Biochemist: The target is a type II toxin-antitoxin system HicA family toxin from Aquimarina sp. MAR_2010_214.

Target sequence: MKQEGIYSVAQLAAYLKSEAYHLTYRQGSNDAYYNPRNRQYIFIPIFHERLLSKEEIIELFTESKATDLPPELEYHRFTLYLHAR

Starting nanobody, numbered sequentially: QVQLQESGGGLVQAGGSLRLSCAVSGSIFSRLVVGWYRQAPGKQREFVASISIRGRAGYRDSVKGRFTISRDNAKNTVYLQMNSLKPEDTAVYYCNADDPDAYLTGRTEEYWGQGTQVTVSS

This is the structural model for those sequences.
Amino acid sequence: MKQEGIYSVAQLAAYLKSEAYHLTYRQGSNDAYYNPRNRQYIFIPIFHERLLSKEEIIELFTESKATDLPPELEYHRFTLYLHAR
Amino acid sequence: QVQLQESGGGLVQAGGSLRLSCAVSGSIFSRLVVGWYRQAPGKQREFVASISIRGRAGYRDSVKGRFTISRDNAKNTVYLQMNSLKPEDTAVYYCNADDPDAYLTGRTEEYWGQGTQVTVSS
Repeated sequence: MKQEGIYSVAQLAAYLKSEAYHLTYRQGSNDAYYNPRNRQYIFIPIFHERLLSKEEIIELFTESKATDLPPELEYHRFTLYLHAR
Repeated sequence: QVQLQESGGGLVQAGGSLRLSCAVSGSIFSRLVVGWYRQAPGKQREFVASISIRGRAGYRDSVKGRFTISRDNAKNTVYLQMNSLKPEDTAVYYCNADDPDAYLTGRTEEYWGQGTQVTVSS
């Protein structure tokens, strides 16, 4: 298996954009990404170089309710997107 | 560089249909997220529909069930099929494309077409 590692905010943002989330507004130290399929928002740290663990990313997915898939499956799809790049 | 060209707009009676096309130049079409926005005179530009790189469609509530967005990778084209048109759909429709890979390098890369007029008469 490929090692599941630490990913940058920039990588997470690219994934969300590839799934047609819209960057909409900034709230504090986060950017809001809107999912037009379920009309929910996920909030992502603004510093693109900041690193996030697998656990942190899954927690962001879980708390947002904005994912199209259950959080662990969404995380897996995110890793597939990145490894295909 | 990516260029977008809309076509298919025009005048149609209420209840009618139109099919808009967005032809996208360049070799990166399959990785672009493409969407349609519209703007009526004196109003803000508003989201209509988008299609992800995986082909997932999202819609504004007021057009869901009437409009369908699709993509054809062989023709580098995104379509907006608009059925059951209402006078409220009258606007200039804009194609928009976004390159998610630019985010990997801390950039945003977004492209807009010139727009195509859709007029729905009662």

Structural biologist: The structures and binding effects here are model predictions, so experiments might show something different.

Biochemist: The first mutant is E109Y, in CDR3, where Glu109 has no lasting contact with the target. Is the effect on affinity positive, negative or null?

Structural biologist: Negative, by prediction. Tyrosine makes no lasting contact either, so the interface offers no explanation.

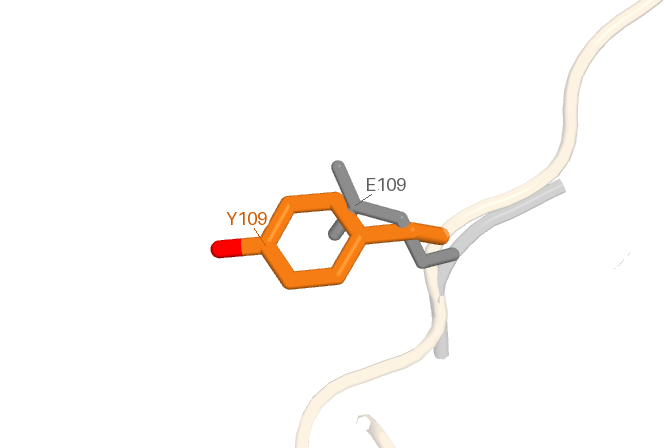
E109Y, with no target residue near enough to draw; close-ups show old side chains in gray, new ones in orange and target residues in blue. The close-ups each come from a single predicted structure, whose polar contacts are dashed; the text counts only contacts that most of the models share.

Biochemist: Ala57 in CDR2 only grazes the target's Arg37. What consequence does A57G have for binding?

Structural biologist: Predicted binding becomes stronger, and this mutant becomes the parent. Glycine also just grazes Arg37, so any benefit may lie in the loop's conformation.

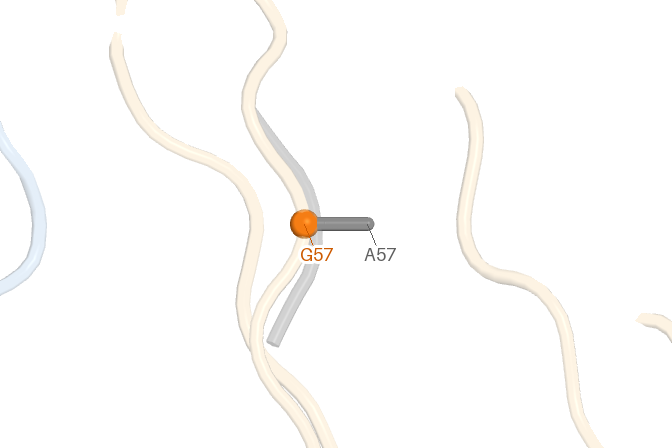
A57G, with no target residue in range.

Biochemist: With Gly57 in place, Glu109 still has no stable partner on the target. Tell me if E109Y compromises binding here.

Structural biologist: Yes, modelled binding is compromised. Tyrosine again finds no partner, and the cause is unclear.

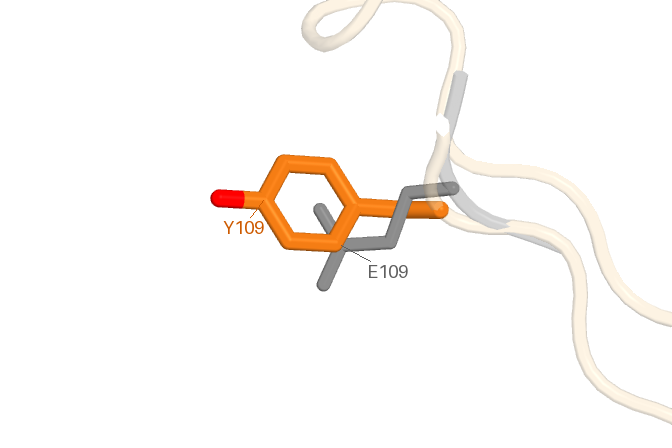
E109Y in the Gly57 parent, with no target residue nearby.

Biochemist: Ile53 in CDR2 rests against the target's Ser18 and Tyr81, with a backbone-to-backbone hydrogen bond to Ser18. What does I53N do to affinity?

Structural biologist: It lowers predicted affinity sharply, and the mutant cannot be placed reliably on the target. A polar amide is probably a poor replacement for hydrocarbon beside Tyr81's ring.

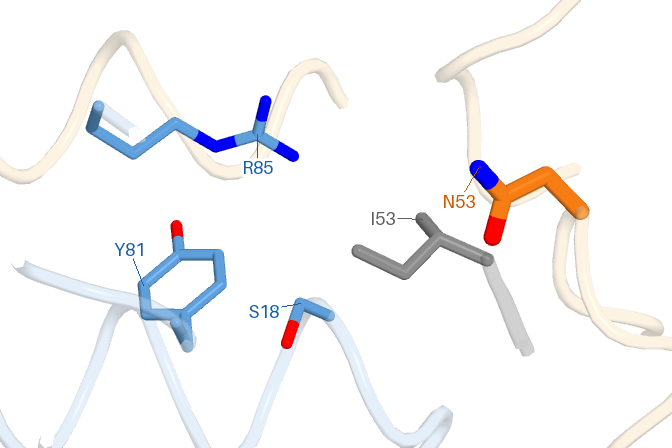
I53N with target residues Ser18, Tyr81 and Arg85.

Biochemist: Val33 in the binder's CDR1 sits against the target's Ser18 and Ala20. If I drop V33I from the panel, do I miss a better binder?

Structural biologist: No, drop it; predicted binding declines steeply, and the binding mode becomes uncertain. Isoleucine is just one carbon larger, which suggests there is little spare room.

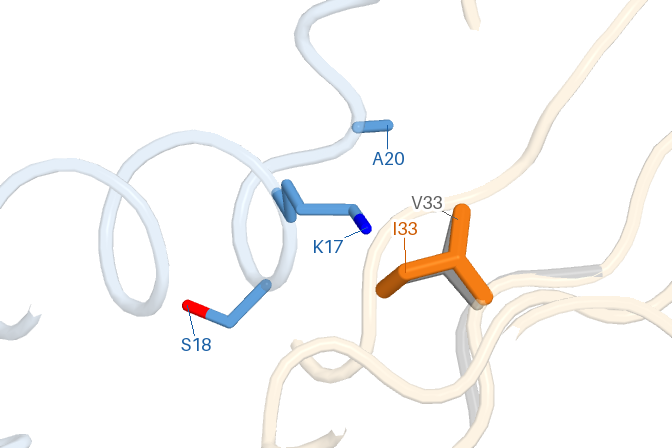
V33I with target residues Lys17, Ser18 and Ala20.

Biochemist: Arg54 in CDR2 forms a salt bridge with the target's Glu19, but also lies against its like-charged Arg77. Is R54K positive, negative or null?

Structural biologist: Strongly negative in the prediction. Lysine hardly reaches Glu19, while the binder's Arg56 picks up a salt bridge to that glutamate and leaves the target's Arg37. Lysine may keep the cost of a positive charge here without arginine's compensating grip.

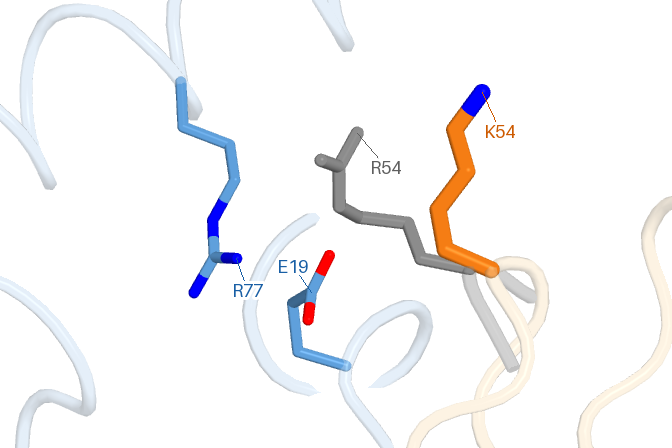
R54K with target residues Glu19 and Arg77.

Biochemist: The next mutant combines V34M and R54S. Val34 in CDR1 has no persistent target contact, and Arg54 still lies against Glu19 and Arg77. What is the consequence for binding?

Structural biologist: It is predicted to become stronger, and both substitutions enter the parent. Met34 makes no persistent contact. Ser54 hydrogen-bonds to the target's Glu19, as the binder's Ser52 now does, and Arg56 adds a salt bridge to it. Unlike lysine, serine holds Glu19 without placing a charge near Arg77. That is a plausible reason, but the two substitutions' contributions cannot be separated.

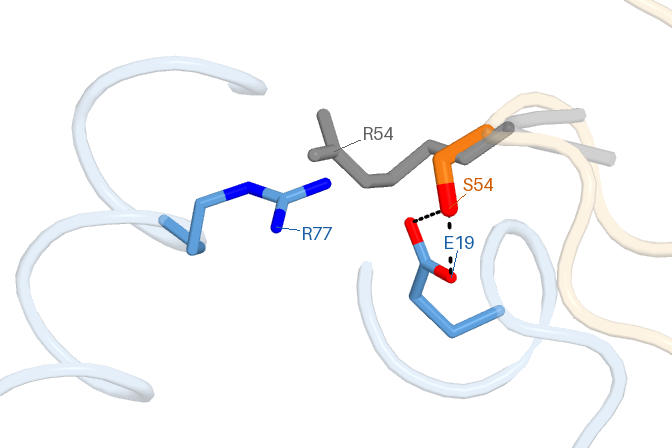
R54S with target residues Glu19 and Arg77.

Biochemist: Leu104 in CDR3 lies on Gln11 and Ala14 of a target helix. Does L104V compromise binding?

Structural biologist: Yes, according to the model. Valine only brushes the target's Ala10 and Ala14, and seems too short to cover this surface. A new hydrogen bond from the binder's Tyr103 to the target's Tyr33 does not compensate.

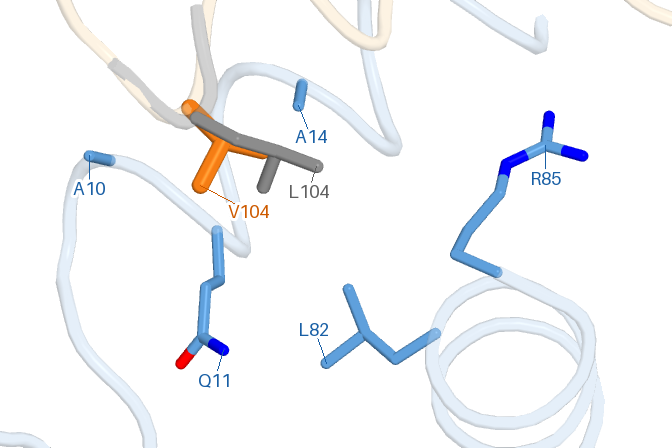
L104V with target residues including Ala10, Gln11 and Ala14.

Biochemist: In CDR2, Ser52 hydrogen-bonds to the target's Glu19, and Gly58 skims its Pro36 and Arg37. Tell me what S52N and G58L together do to affinity.

Structural biologist: They lower computed affinity greatly, and no dependable arrangement of the complex emerges. Asparagine could disturb the bonding around Glu19, or leucine could crowd the Pro36 loop; neither can be singled out.

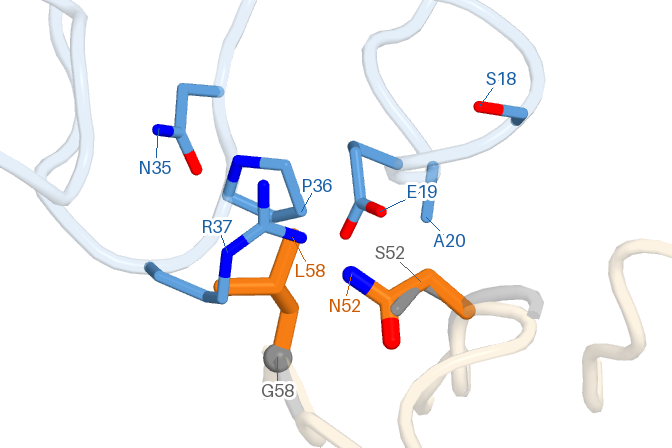
S52N and G58L laid onto the parent's pose, with target residues including Glu19, Pro36 and Arg37.

Biochemist: E109Y returns in the parent with Met34 and Ser54, where Glu109 still lacks a steady contact. Would skipping it mean missing a better binder?

Structural biologist: No, expected binding declines. The binder's Tyr103 gains a hydrogen bond to the target's Tyr33, but Tyr109 itself engages nothing consistently, leaving the loss unexplained.

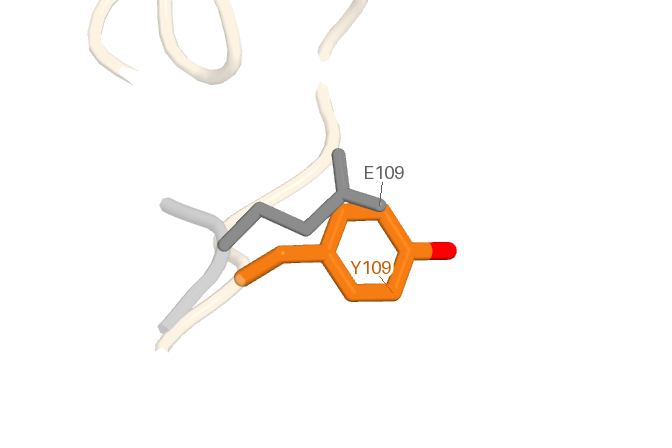
E109Y in the Met34 and Ser54 parent, with no target residue in range.

Biochemist: Pro100 in CDR3 nestles against the target's Lys17 and Ser18. Is the effect of P100V positive, negative or null?

Structural biologist: Negative, with a large predicted loss. Valine touches the same residues, the binder's Tyr103 gains a hydrogen bond to the target's His48, and its Arg31 moves away from the target's Arg85. None of that looks harmful, so I suspect proline's ring holds CDR3 in shape.

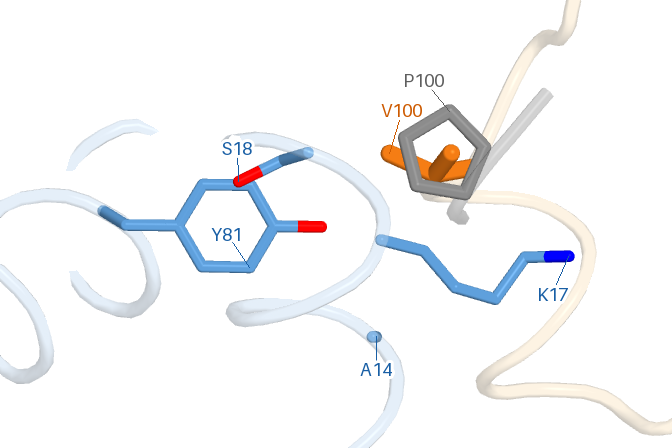
P100V with target residues Ala14, Lys17, Ser18 and Tyr81.

Biochemist: Back to Ile53, which touches the target's Ser18 and Tyr81. What consequence does I53T have?

Structural biologist: Modelled binding becomes weaker. Threonine keeps the backbone hydrogen bond and adds another to Ser18's backbone, but loses Tyr81. Together with the asparagine result, this suggests that nonpolar contact is worth more here than extra hydrogen bonding.

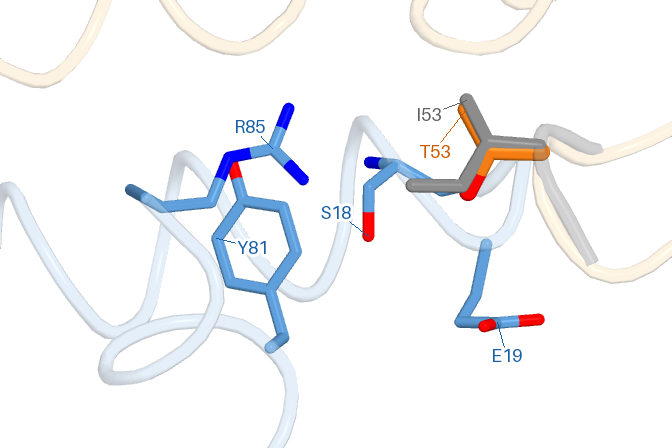
I53T with target residues Ser18, Glu19, Tyr81 and Arg85.

Biochemist: Arg56 in CDR2 now forms salt bridges with the target's Glu19, Asp68 and Glu74, although its Arg37 and Arg77 are close by. Tell me if R56Y compromises binding.

Structural biologist: Yes, severely, in the prediction. Tyrosine leans on Arg37 and Asp68 but cannot form salt bridges. Attraction to the acidic cluster apparently outweighs repulsion from the neighbouring arginines.

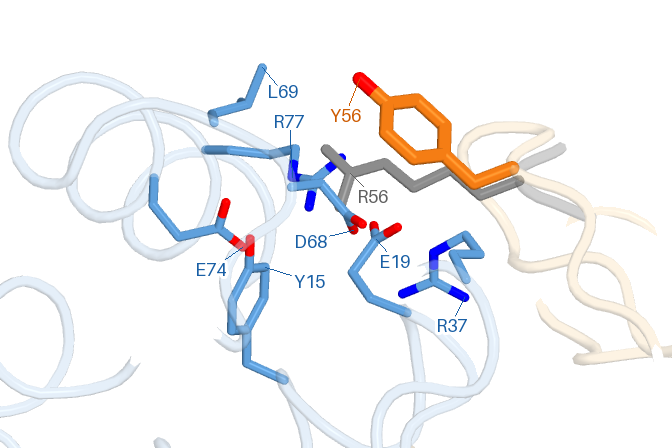
R56Y with target residues including Glu19, Arg37, Asp68 and Glu74.

Biochemist: What does P100I do to affinity, replacing the proline that sits on the target's Lys17 and Ser18?

Structural biologist: It lowers predicted affinity drastically, leaving no trustworthy pose. Like valine, isoleucine is nonpolar but lacks the ring, which again points to backbone restraint or a close steric fit.

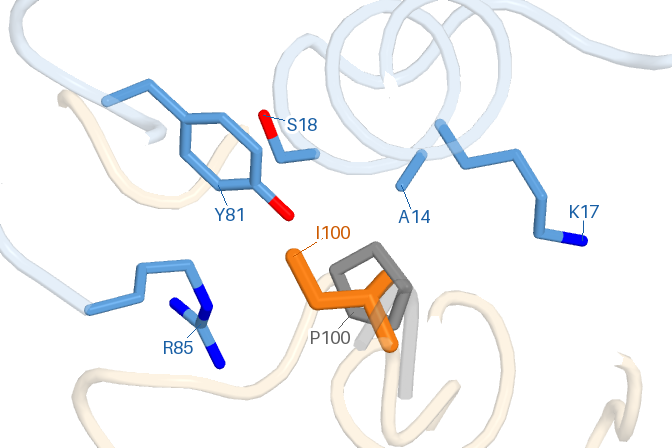
P100I with target residues including Lys17, Ser18 and Tyr81.

Biochemist: Gly57 makes only a glancing contact with the target's Arg37. I'm tempted to drop G57D. Would I miss a better binder?

Structural biologist: Yes, keep it; it is predicted to bind better and becomes the parent. Aspartate still only grazes Arg37, but the binder's Arg56 gains a hydrogen bond to the target's Tyr15, and its Tyr103 settles against the target's Tyr33. Glycine and aspartate both suit turns that alanine favors less, so the effect may be conformational.

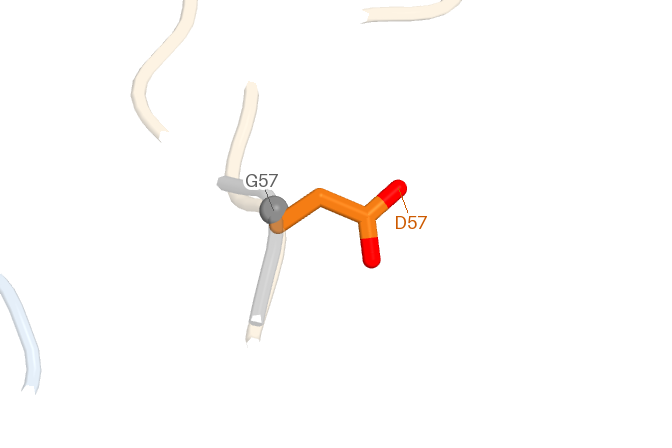
G57D, with no target residue close enough to draw.

Biochemist: Arg56 now has that bond to Tyr15 as well as its salt bridges. Is R56Y positive, negative or null in this parent?

Structural biologist: The computed effect is strongly negative. Tyrosine contacts the target's Arg37, Asp68 and Arg77, and hydrogen-bonds to Arg77. That seems a poor exchange for the salt bridges and the Tyr15 bond.

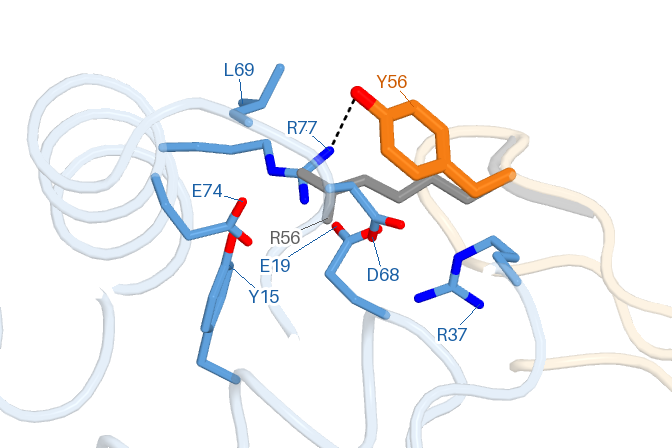
R56Y in the Asp57 parent, with target residues including Tyr15, Glu19, Asp68, Glu74 and Arg77.

Biochemist: Gly58 in this parent just brushes the target's Arg37. What consequence does G58S have?

Structural biologist: Predicted binding becomes weaker. Serine presses against the target's Pro36, while the framework loses packing: Phe47 from the target's His22 and Pro36, and Asp61 from its Arg39. Even a small side chain may prop these surfaces apart, which would fit the earlier leucine-containing mutant too.

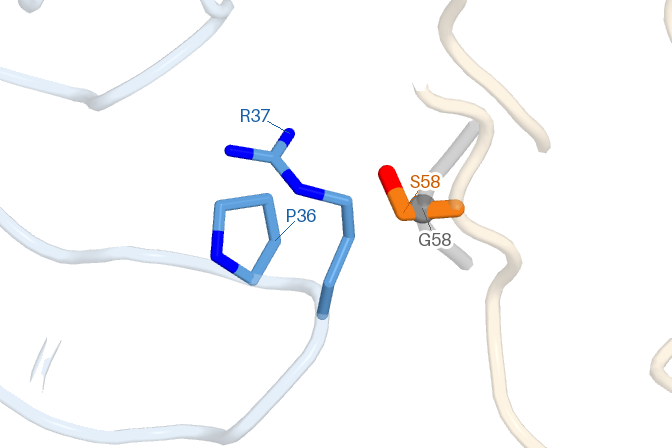
G58S with target residues Pro36 and Arg37.

Biochemist: Tyr103 in CDR3 lies across the target's Ala13, Ala14, Lys17 and Tyr33. Does Y103E compromise binding?

Structural biologist: No, predicted binding is about the same, and the parent stays. Glutamate loses Tyr33 but keeps the other contacts and forms a salt bridge with Lys17, perhaps an even trade.

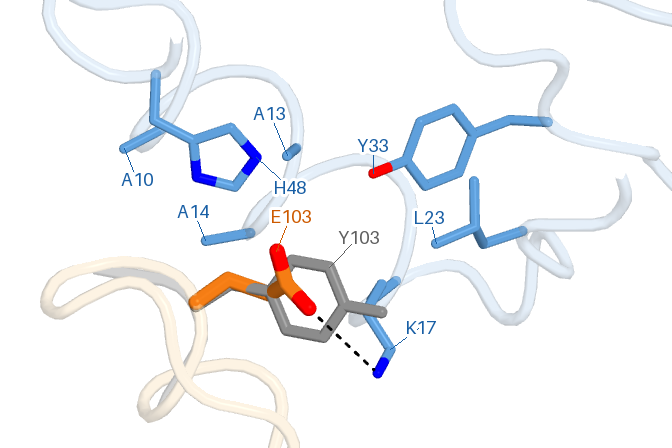
Y103E with target residues including Ala13, Ala14, Lys17 and Tyr33.

Biochemist: Which design is best overall?

Structural biologist: The one carrying V34M, R54S and A57D, the last reached by way of glycine. It is predicted to bind far better than the starting nanobody, and its modelled interface is confident.

Its sequence is: QVQLQESGGGLVQAGGSLRLSCAVSGSIFSRLVMGWYRQAPGKQREFVASISISGRDGYRDSVKGRFTISRDNAKNTVYLQMNSLKPEDTAVYYCNADDPDAYLTGRTEEYWGQGTQVTVSS

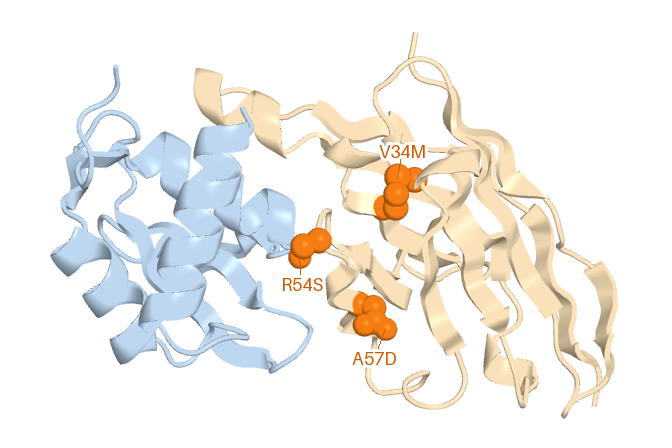
The final complex, with the target pale blue, the binder pale orange and side chains that differ from the start as orange spheres.

Biochemist: What does this target want from a binder?

Structural biologist: The predictions favor a close nonpolar fit around the target's Ser18, supplied by the binder's Val33, Ile53 and Pro100, with Leu104 reaching farther along that helix. Beside the target's Glu19, they favor small hydrogen-bonding residues, Ser52 and Ser54, though neither is assessed in isolation. They want arginine at binder position 56 for the acidic cluster, aspartate at 57 and glycine at 58. Position 103 accepts tyrosine or glutamate.

The binder's Asp61, Asp98 and Asp101 pair with the target's Arg39, Lys17 and Arg85, respectively, and its Phe47 covers His22 and Pro36, but no mutant replaces them.

The predictions argue against extra bulk at binder positions 33 and 58, polar residues at 53, lysine at 54, tyrosine at 56 or 109, replacing Pro100 and shortening Leu104. Even conservative substitutions can be costly here, and a new hydrogen bond need not make up for lost packing or salt bridges.